Design review of a minibinder against a histidine kinase/HSP90-like ATPase domain

The target is a histidine kinase/HSP90-like ATPase domain-containing protein from the Bacteroidota/Chlorobiota group.

Target sequence: MGSIASPLLDVRVPRSLSALEGLIASVRSALRPAKPHAVALKNIEFGIEEIFTNMVKYNPQGSPNVDVQMVLDTGRVRVDLIDPDSNEFNPWSRPTPEITAPLEDRRPGGLGIHLVKEMLTEVGYEYDNRKSIVTLIQVIH

Starting binder sequence: SIQEKMQDLAEEYREVRRKLNEIFKKKGDSPEEKKKAVRESFKELYFLQKLFEKILKEKKEKQ

Structure prediction before any mutation:
């Protein structure tokens, strides 16, 4: 039986873009004692902003809150952004489709997601019974 | 370096994302005003997407 360390952050965040600044401030405060490398902290914030924003914008009829959990284990930060009621959509595996619609009507081709994949140490996705868990992992030293 | 280019691109992207978040957060703008602002931000994002593709190609060629 493995023990699970208490998370550095375990918050229920309103499904609203107005909640983003508070969420990022909480992440910074929770990580400050670990003294993360500045680039690693920026990568973590970038990833959280991108995934949280996508959950708000593209699942507006979802539950009122998104859950965010963050743990630190042996120099690796793991962030889980949990959407309790969503359709299955793995952000990491989707190819950018060919764009044929007029530019003004097209949704951008996932630049933020591609940047997260390039800059963070590891990304993950799990889906079970309407619940999506998007995982971001970053080595911080 | 490639890492510096990616970090610079990420900062440009963050600014565009911030603009888009403000558009969606505002309650007082008309639908036409929001649609126009979104289109301008999408043009910026497509430009940054092309820059990302160029940087990524450069990275893969160095490998």
């Amino acid at each position: 039986m493995g023990s699970i360390a208490s998370p550095l952050l375990d918050v229920r965040v309103p499904r609203s873009l107005s909640a983003l600044e508070g969420l990022i401030a909480s992440v910074r405060s929770a990580l400050r004692p670990a003294k993360p490398h500045a680039v690693a902290l920026k990568n973590i914030e970038f990833g959280i902003e991108e995934i949280f924003t996508n959950m708000v914008k593209y699942n507006p009829q979802g539950s009122p809150n998104v859950d965010v959990q963050m743990v630190l284990d042996t120099g690796r930060v793991r962030v889980d952004l949990i959407d309790p009621d969503s359709n299955e959509f793995n952000p990491w595996s989707r190819p950018t489709p060919e764009i044929t619609a007029p530019l003004e009507d097209r949704r951008p081709g996932g630049l933020g997601i591609h940047l997260v994949k390039e800059m963070l140490t590891e990304v993950g996705y799990e889906y079970d019974n309407r619940k999506s868990i998007v995982t971001l992992i970053q080595v911080i030293h | 370096s490639i890492q510096e280019k990616m970090q610079d691109l990420a900062e440009e992207y963050r600014e565009v994302r911030r603009k888009l978040n403000e558009i969606f957060k505002k309650k007082g703008d008309s639908p036409e005003e929001k649609k126009k602002a979104v289109r301008e931000s999408f043009k910026e994002l497509y430009f940054l997407q092309k820059l990302f593709e160029k940087i990524l190609k450069e990275k893969k060629e160095k490998q």

All structures and binding effects described here are computed predictions, not measurements.

The first mutant combines Y13F, R14E and L45I. Binder Tyr13 lies against target Phe46, Leu111, Gly112 and Leu115 and hydrogen-bonds to Glu50. Binder Arg14 touches target Phe46 and forms a salt bridge with Glu49, while binder Leu45 meets target Pro108. If these substitutions are introduced, binding is predicted to weaken greatly. Phe13 keeps the hydrophobic contacts but loses the hydrogen bond, Glu14 puts a negative charge beside target Glu49, and Ile45 leaves Pro108. Charge repulsion is a likely cause, though any of the three could contribute.

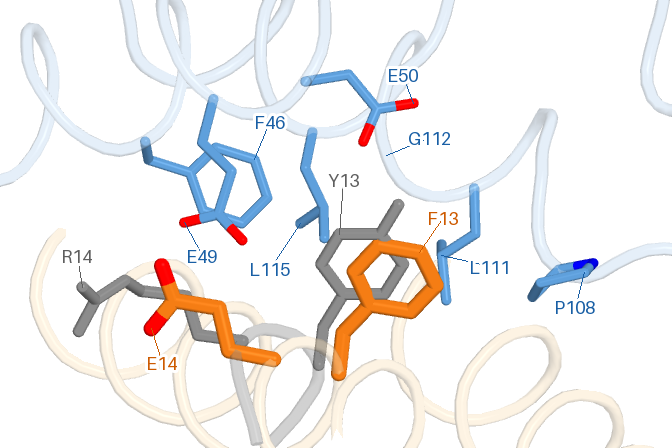
Y13F and R14E near target Phe46, Glu49 and Glu50, with old side chains in gray, new ones in orange and target residues in blue. Here and below, any dashes link polar atoms that lie close in one sampled model; some don't hold up in repeat predictions, and the text doesn't count them.

R14K and K25I change the same arginine and a binder lysine with no steady target contact. Following these substitutions, predicted binding is about the same, and the parent sequence stays. Lys14 still touches target Phe46 but forms no salt bridge, which suggests that this bridge is dispensable, at least while the position remains positive.

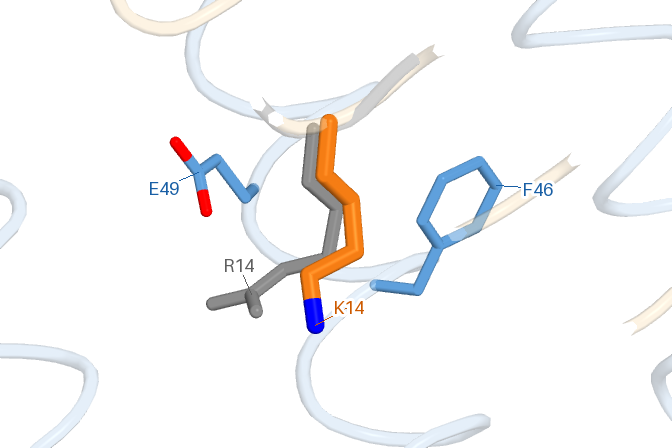
R14K beside target Phe46 and Glu49.

Y13N and K25S replace the binder tyrosine that spans target Phe46, Glu50 and Leu115, along with the same free lysine. This mutant is predicted to bind less tightly than the parent sequence. Asn13 reaches only target Leu111. Losing the ring's broad contact probably outweighs the new packing of binder Arg14 against target Glu49 and binder Phe42 against target Leu103.

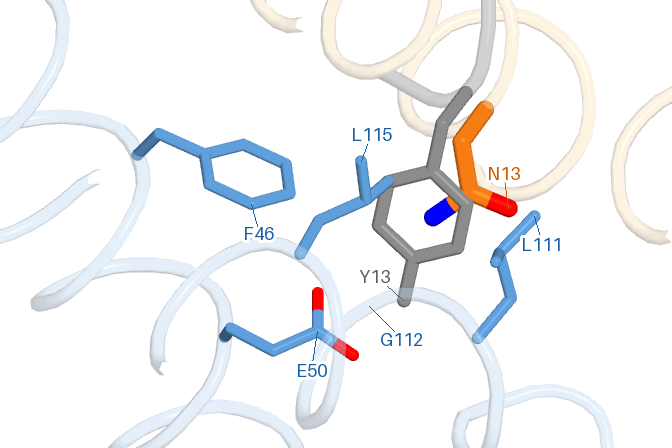
Y13N among target Phe46, Glu50, Leu111 and Leu115.

Q49E and F52Y fall on the binder's second helix, where Gln49 touches target Leu111 and Phe52 touches target Leu111, His114, Leu115 and Glu118. If both are introduced, binding is expected to improve, and this mutant becomes the parent sequence. Binder Glu49 adds a salt bridge to target Arg106 and contact with Ile99, which binder Lys50 also reaches. Tyr52 trades target Glu118 for Pro97. Both substitutions engage a long target loop, a plausible source of the gain, though their shares cannot be separated.

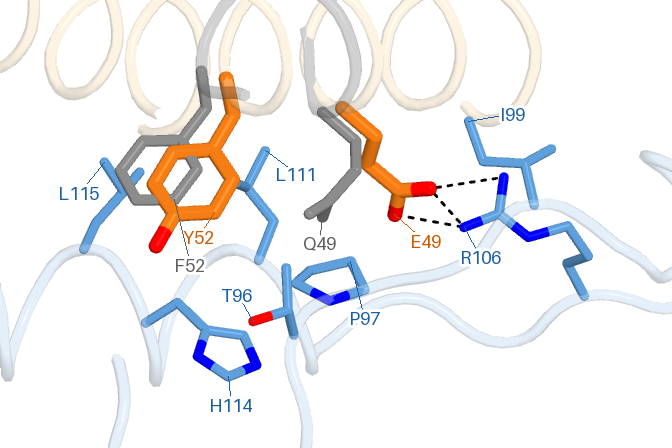
F52Y and Q49E with target Pro97, Ile99, Arg106, Leu111 and His114.

The next mutant carries Y46D, L48I and E53I. In the parent sequence, Tyr46 rests on target Ile99, Leu48 grazes target Leu111, and Glu53 just reaches target Pro97 and Ile99. Following these substitutions, modelled binding is sharply reduced. Asp46 pairs with target Arg106 and touches Leu103, while Ile48 and Ile53 settle against target Leu111 and Ile99. However, binder Leu9 loses target Leu115 and binder Lys50 loses Ile99. The local gains may come at the expense of the overall fit, but the contacts do not explain so large a drop.

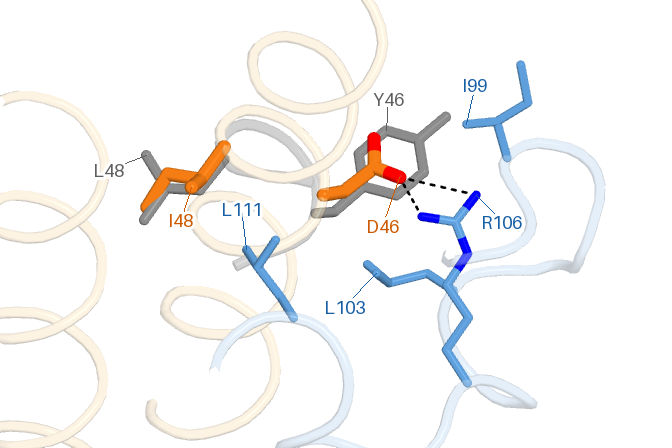
Y46D and L48I with target Ile99, Leu103, Arg106 and Leu111.

E11M, F24L and R39L alter the binder's periphery: Glu11 brushes target Lys42, Phe24 brushes target Leu17, and Arg39 has no stable partner. The mutant is predicted to bind less tightly than the parent sequence. Leu24 sits against target Leu17 and Lys57, Met11 and Leu39 make no lasting contact, and binder Tyr46 loses target Ile99. That loss may contribute, but the cause is unclear.

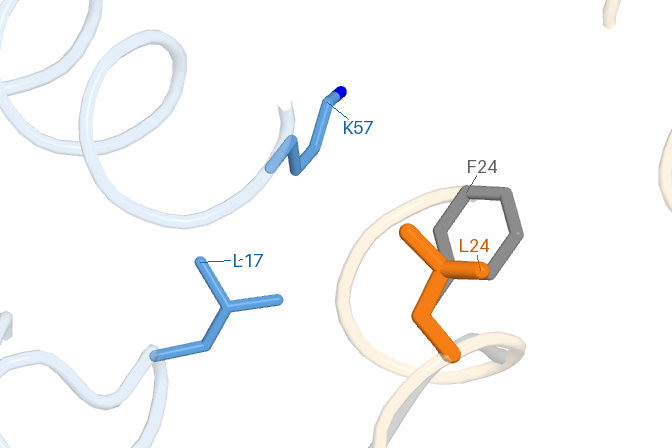
F24L beside target Leu17 and Lys57.

M6A, L9H and E11D change the binder's first helix, where Met6 contacts target Glu118, Leu9 contacts target Leu115 and Glu11 skims target Lys42. If they are introduced, binding is predicted to weaken severely. No reliable bound arrangement emerges, so new contacts cannot be assigned. Shortening the methionine and making the leucine position polar plausibly removes packing against the target helix.

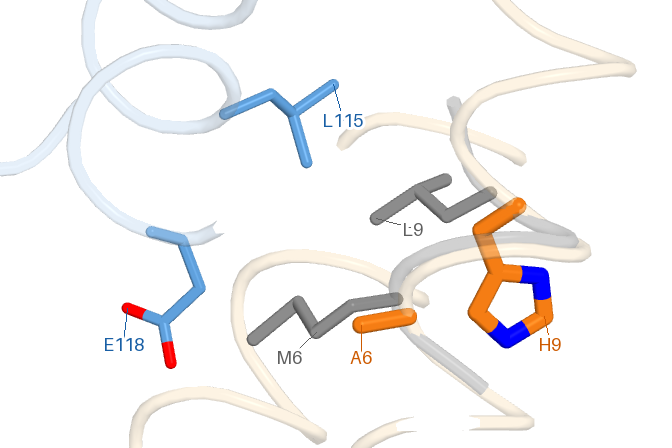
M6A and L9H laid onto the parent sequence's pose, near target Leu115 and Glu118.

L45V and Y52I replace the binder leucine on target Pro108 and the tyrosine on target Pro97, Leu111, His114 and Leu115. Following this pair, predicted binding is greatly reduced, and the binder cannot be placed with confidence. Both new side chains are smaller and beta-branched, so they may fill the interface less well and suit the helix less.

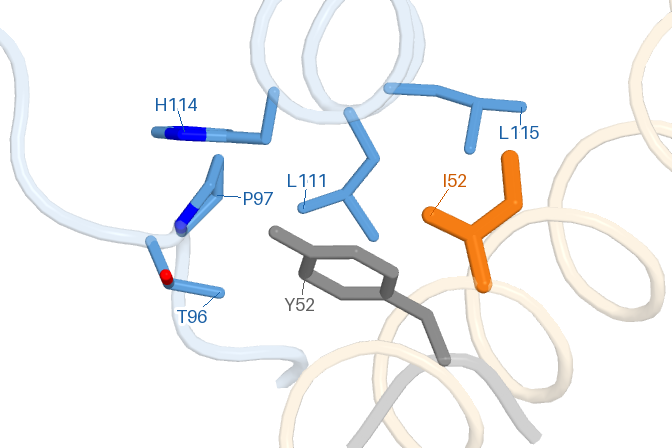
Y52I with target Pro97, Leu111, His114 and Leu115.

M6P and L56I affect binder Met6, which lies on target Glu118, and binder Leu56, which lightly touches target Thr96 and Glu118. This mutant is computed to bind far less tightly than the parent sequence, and its position on the target is uncertain. Proline lacks the backbone amide hydrogen that a helix uses, making it the likelier cause, though it is not tested alone.

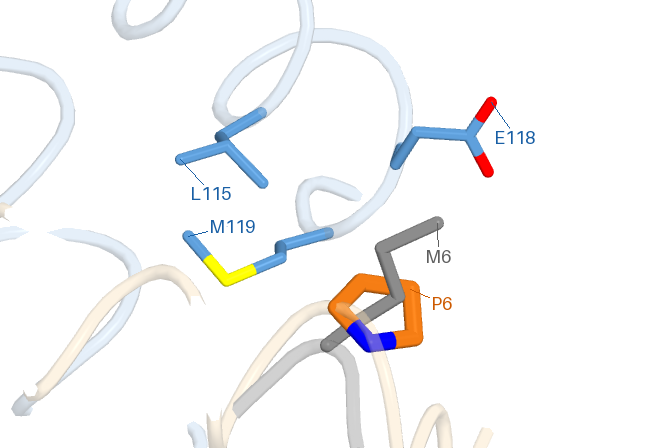
M6P near target Leu115, Glu118 and Met119.

A10V and Y46L change binder Ala10, which faces target Phe46 and Met119, and binder Tyr46, which lies on target Ile99. If both are introduced, binding is predicted to improve, and they are carried forward. Val10 keeps the alanine's contacts and adds target Leu115, while binder Met6 now reaches Met119. Leu46 has no steady contact in this model. Better filling of the hydrophobic patch by valine is a reasonable inference, although removing the tyrosine may also help.

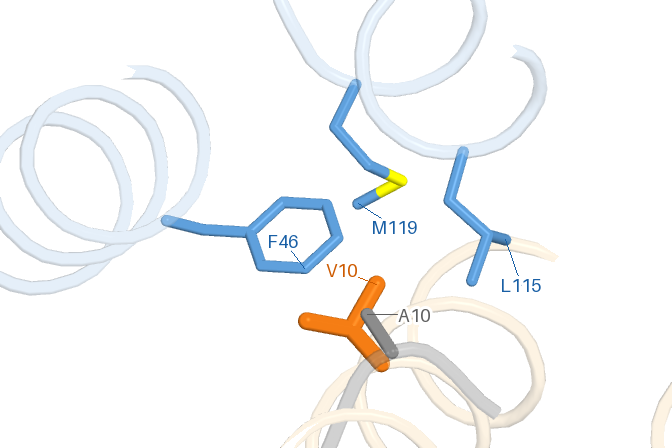
A10V among target Phe46, Leu115 and Met119.

R17L, K34R and E49V come next. Binder Arg17 lies on target Phe46 and forms salt bridges with target Glu49 and Glu50. Binder Lys34 has no steady contact, and the binder's own Glu49 touches target Leu111. Following these substitutions, computed binding is strongly reduced. Binder Leu17 only grazes target Glu50, binder Asn21 and Lys25 leave target Leu17, and Asn21 loses a hydrogen bond to target Lys57. Val49 meets target Pro97 and Leu111, and binder Glu53 gains target Ile99, but this packing probably cannot replace the arginine's charge pairs.

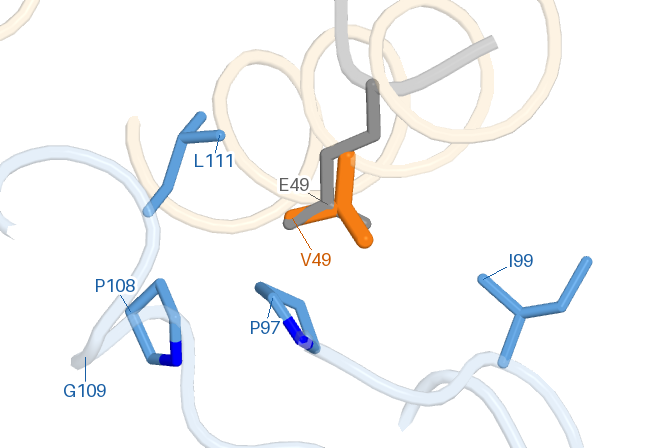
E49V with target Pro97, Ile99, Pro108 and Leu111.

R17E and Y52D replace that same arginine and the binder tyrosine on target Leu111, His114 and Leu115. The mutant is predicted to bind much less tightly than the parent sequence, with no dependable model of the complex. In the parent's arrangement, Glu17 would face the target's glutamates and Asp52 would bring charge against its leucines, both likely to be costly.

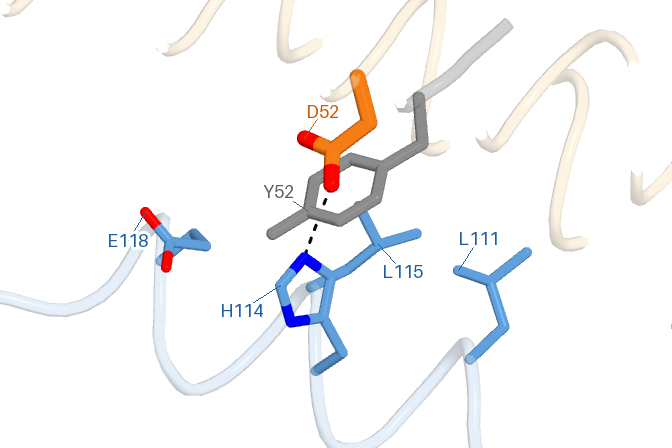
Y52D near target Leu111, His114, Leu115 and Glu118.

R14Y and Y52E change the binder arginine on target Phe46 and Glu49, together with the same tyrosine. If they are introduced, binding is expected to weaken greatly. The binder again has no trustworthy placement. Glutamate probably suits the leucine surface no better than aspartate, though the lost positive charge at position 14 may also matter.

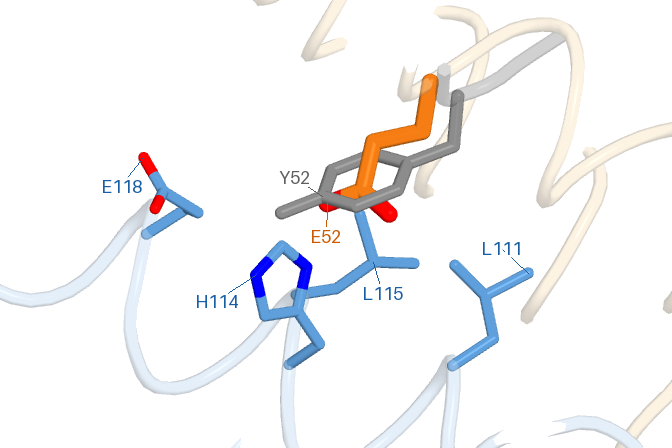
Y52E near target Leu111, His114, Leu115 and Glu118.

Q3M, F42Y and L56M alter binder Gln3, which has no stable contact, Phe42, which rests on target Leu103, and Leu56, which grazes target Glu118. Following these substitutions, predicted binding is enhanced, and the mutant becomes the parent sequence. Met3 reaches target Met119, Tyr42 keeps Leu103, and Met56 lies more fully against Glu118. The long, flexible methionines appear to extend the interface at its edge, but no substitution is isolated.

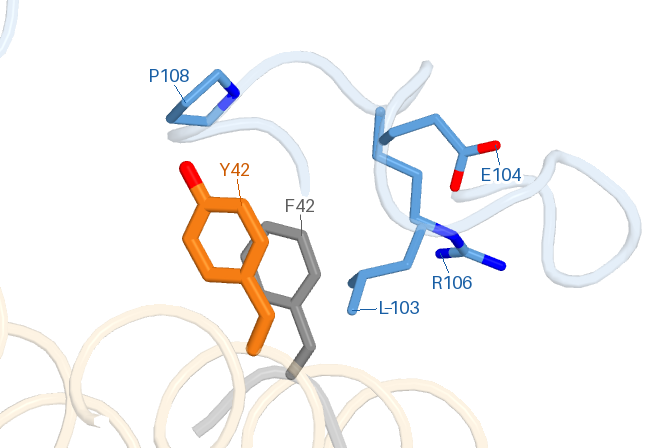
F42Y with target Leu103, Glu104, Arg106 and Pro108.

R17Y, R39Y and L46Y place tyrosines where binder Arg17 pairs with target Glu49 and Glu50, Arg39 skims target Leu103, and Leu46 now contacts target Leu103 and Arg106. This mutant is modelled to bind far less tightly than the parent sequence. Tyr17 loses the salt bridges and scarcely reaches target Lys57, while binder Asn21, Phe24 and Lys25 lose their packing. Tyr46 returns to target Ile99 and binder Gln7 gains target Met119. As with R17L, removing the arginine seems to loosen the neighboring stretch of helix.

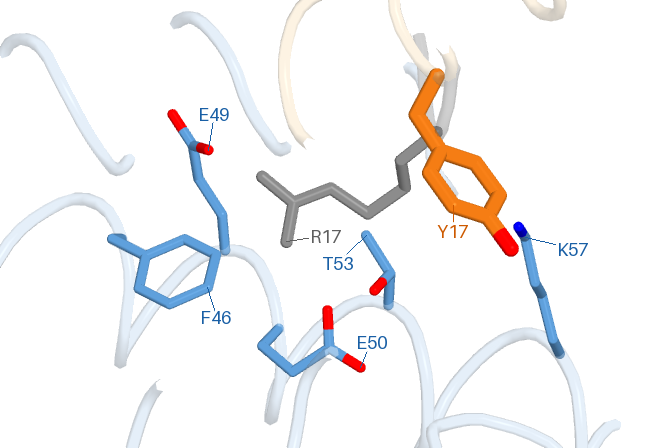
R17Y with target Phe46, Glu49, Glu50 and Lys57.

K5Q and K43Y replace two binder lysines, neither in steady contact with the target. If both are introduced, binding is predicted to weaken. Gln5 remains free and Tyr43 only brushes target Leu103, so the contacts do not explain the result.

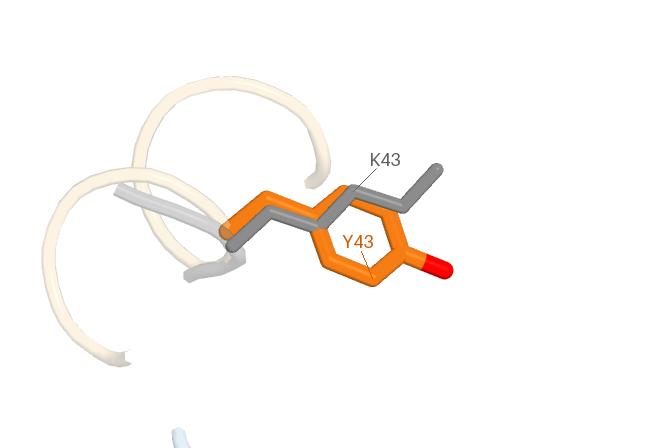
K43Y, with no target residue close enough to be drawn.

R14A and N21Q change binder Arg14, on target Phe46 and Glu49, and binder Asn21, on target Leu17. Following these substitutions, predicted binding is reduced. Ala14 keeps Phe46 but loses the salt bridge, Gln21 trades target Leu17 for a hydrogen bond to target Glu49, and binder Arg17 gains a hydrogen bond to the Phe46 backbone. Since lysine is tolerated at position 14 without a bridge, the cost may lie in losing charge or length there, or in the change at position 21.

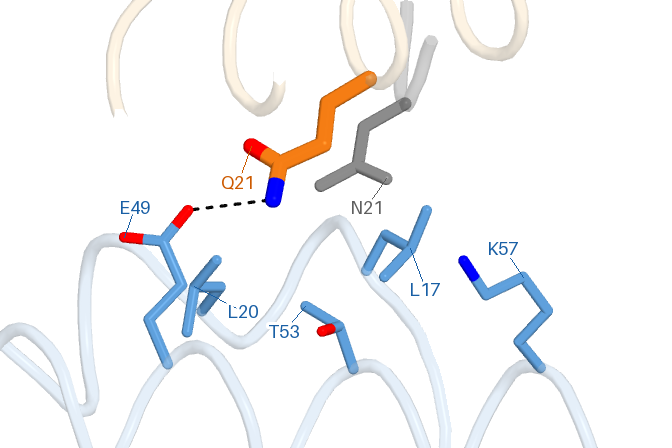
N21Q with target Leu17, Glu49, Thr53 and Lys57.

The best design overall carries Q3M, A10V, F42Y, Y46L, Q49E, F52Y and L56M. It is predicted to bind far better than the starting binder, with a confidently modelled interface.

Final binder sequence: SIMEKMQDLVEEYREVRRKLNEIFKKKGDSPEEKKKAVRESYKELLFLEKLYEKIMKEKKEKQ

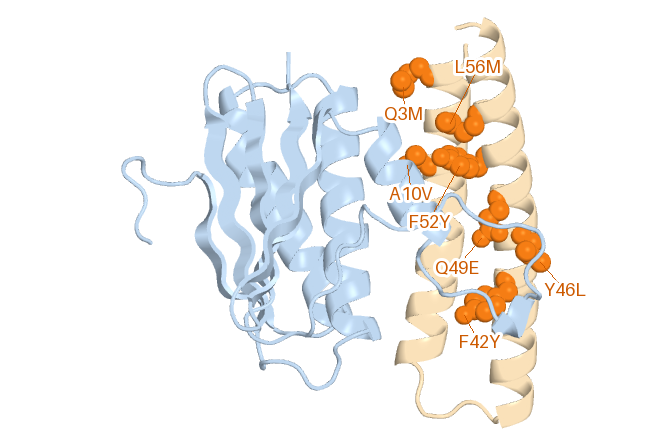
The final complex, with the target in pale blue, the binder in pale orange and side chains that differ from the start as orange spheres.

The predictions favor a binder that covers the hydrophobic surface of target Phe46, Leu111, Leu115 and Met119. On the binder's first helix, that means nonpolar side chains at 3, 6, 9 and 10, and a tyrosine at 13 that also hydrogen-bonds to target Glu50. On the second, it means an aromatic ring at 52, with Met56 against target Glu118 and Tyr42 and Leu46 against target Leu103. Around this core they favor complementary charges: arginine at binder position 17 for target Glu49 and Glu50, arginine or lysine at 14, and glutamate at binder position 49 for target Arg106.

The predictions disfavor acidic residues at binder positions 14, 17 and 52, other replacements tried for Arg17, smaller side chains at 13 or 52, and proline in the first helix. Both mutants that alter binder Leu45 also fare poorly. Because every mutant combines substitutions, these preferences are inferences, best supported at positions 17 and 52, where different replacements point the same way.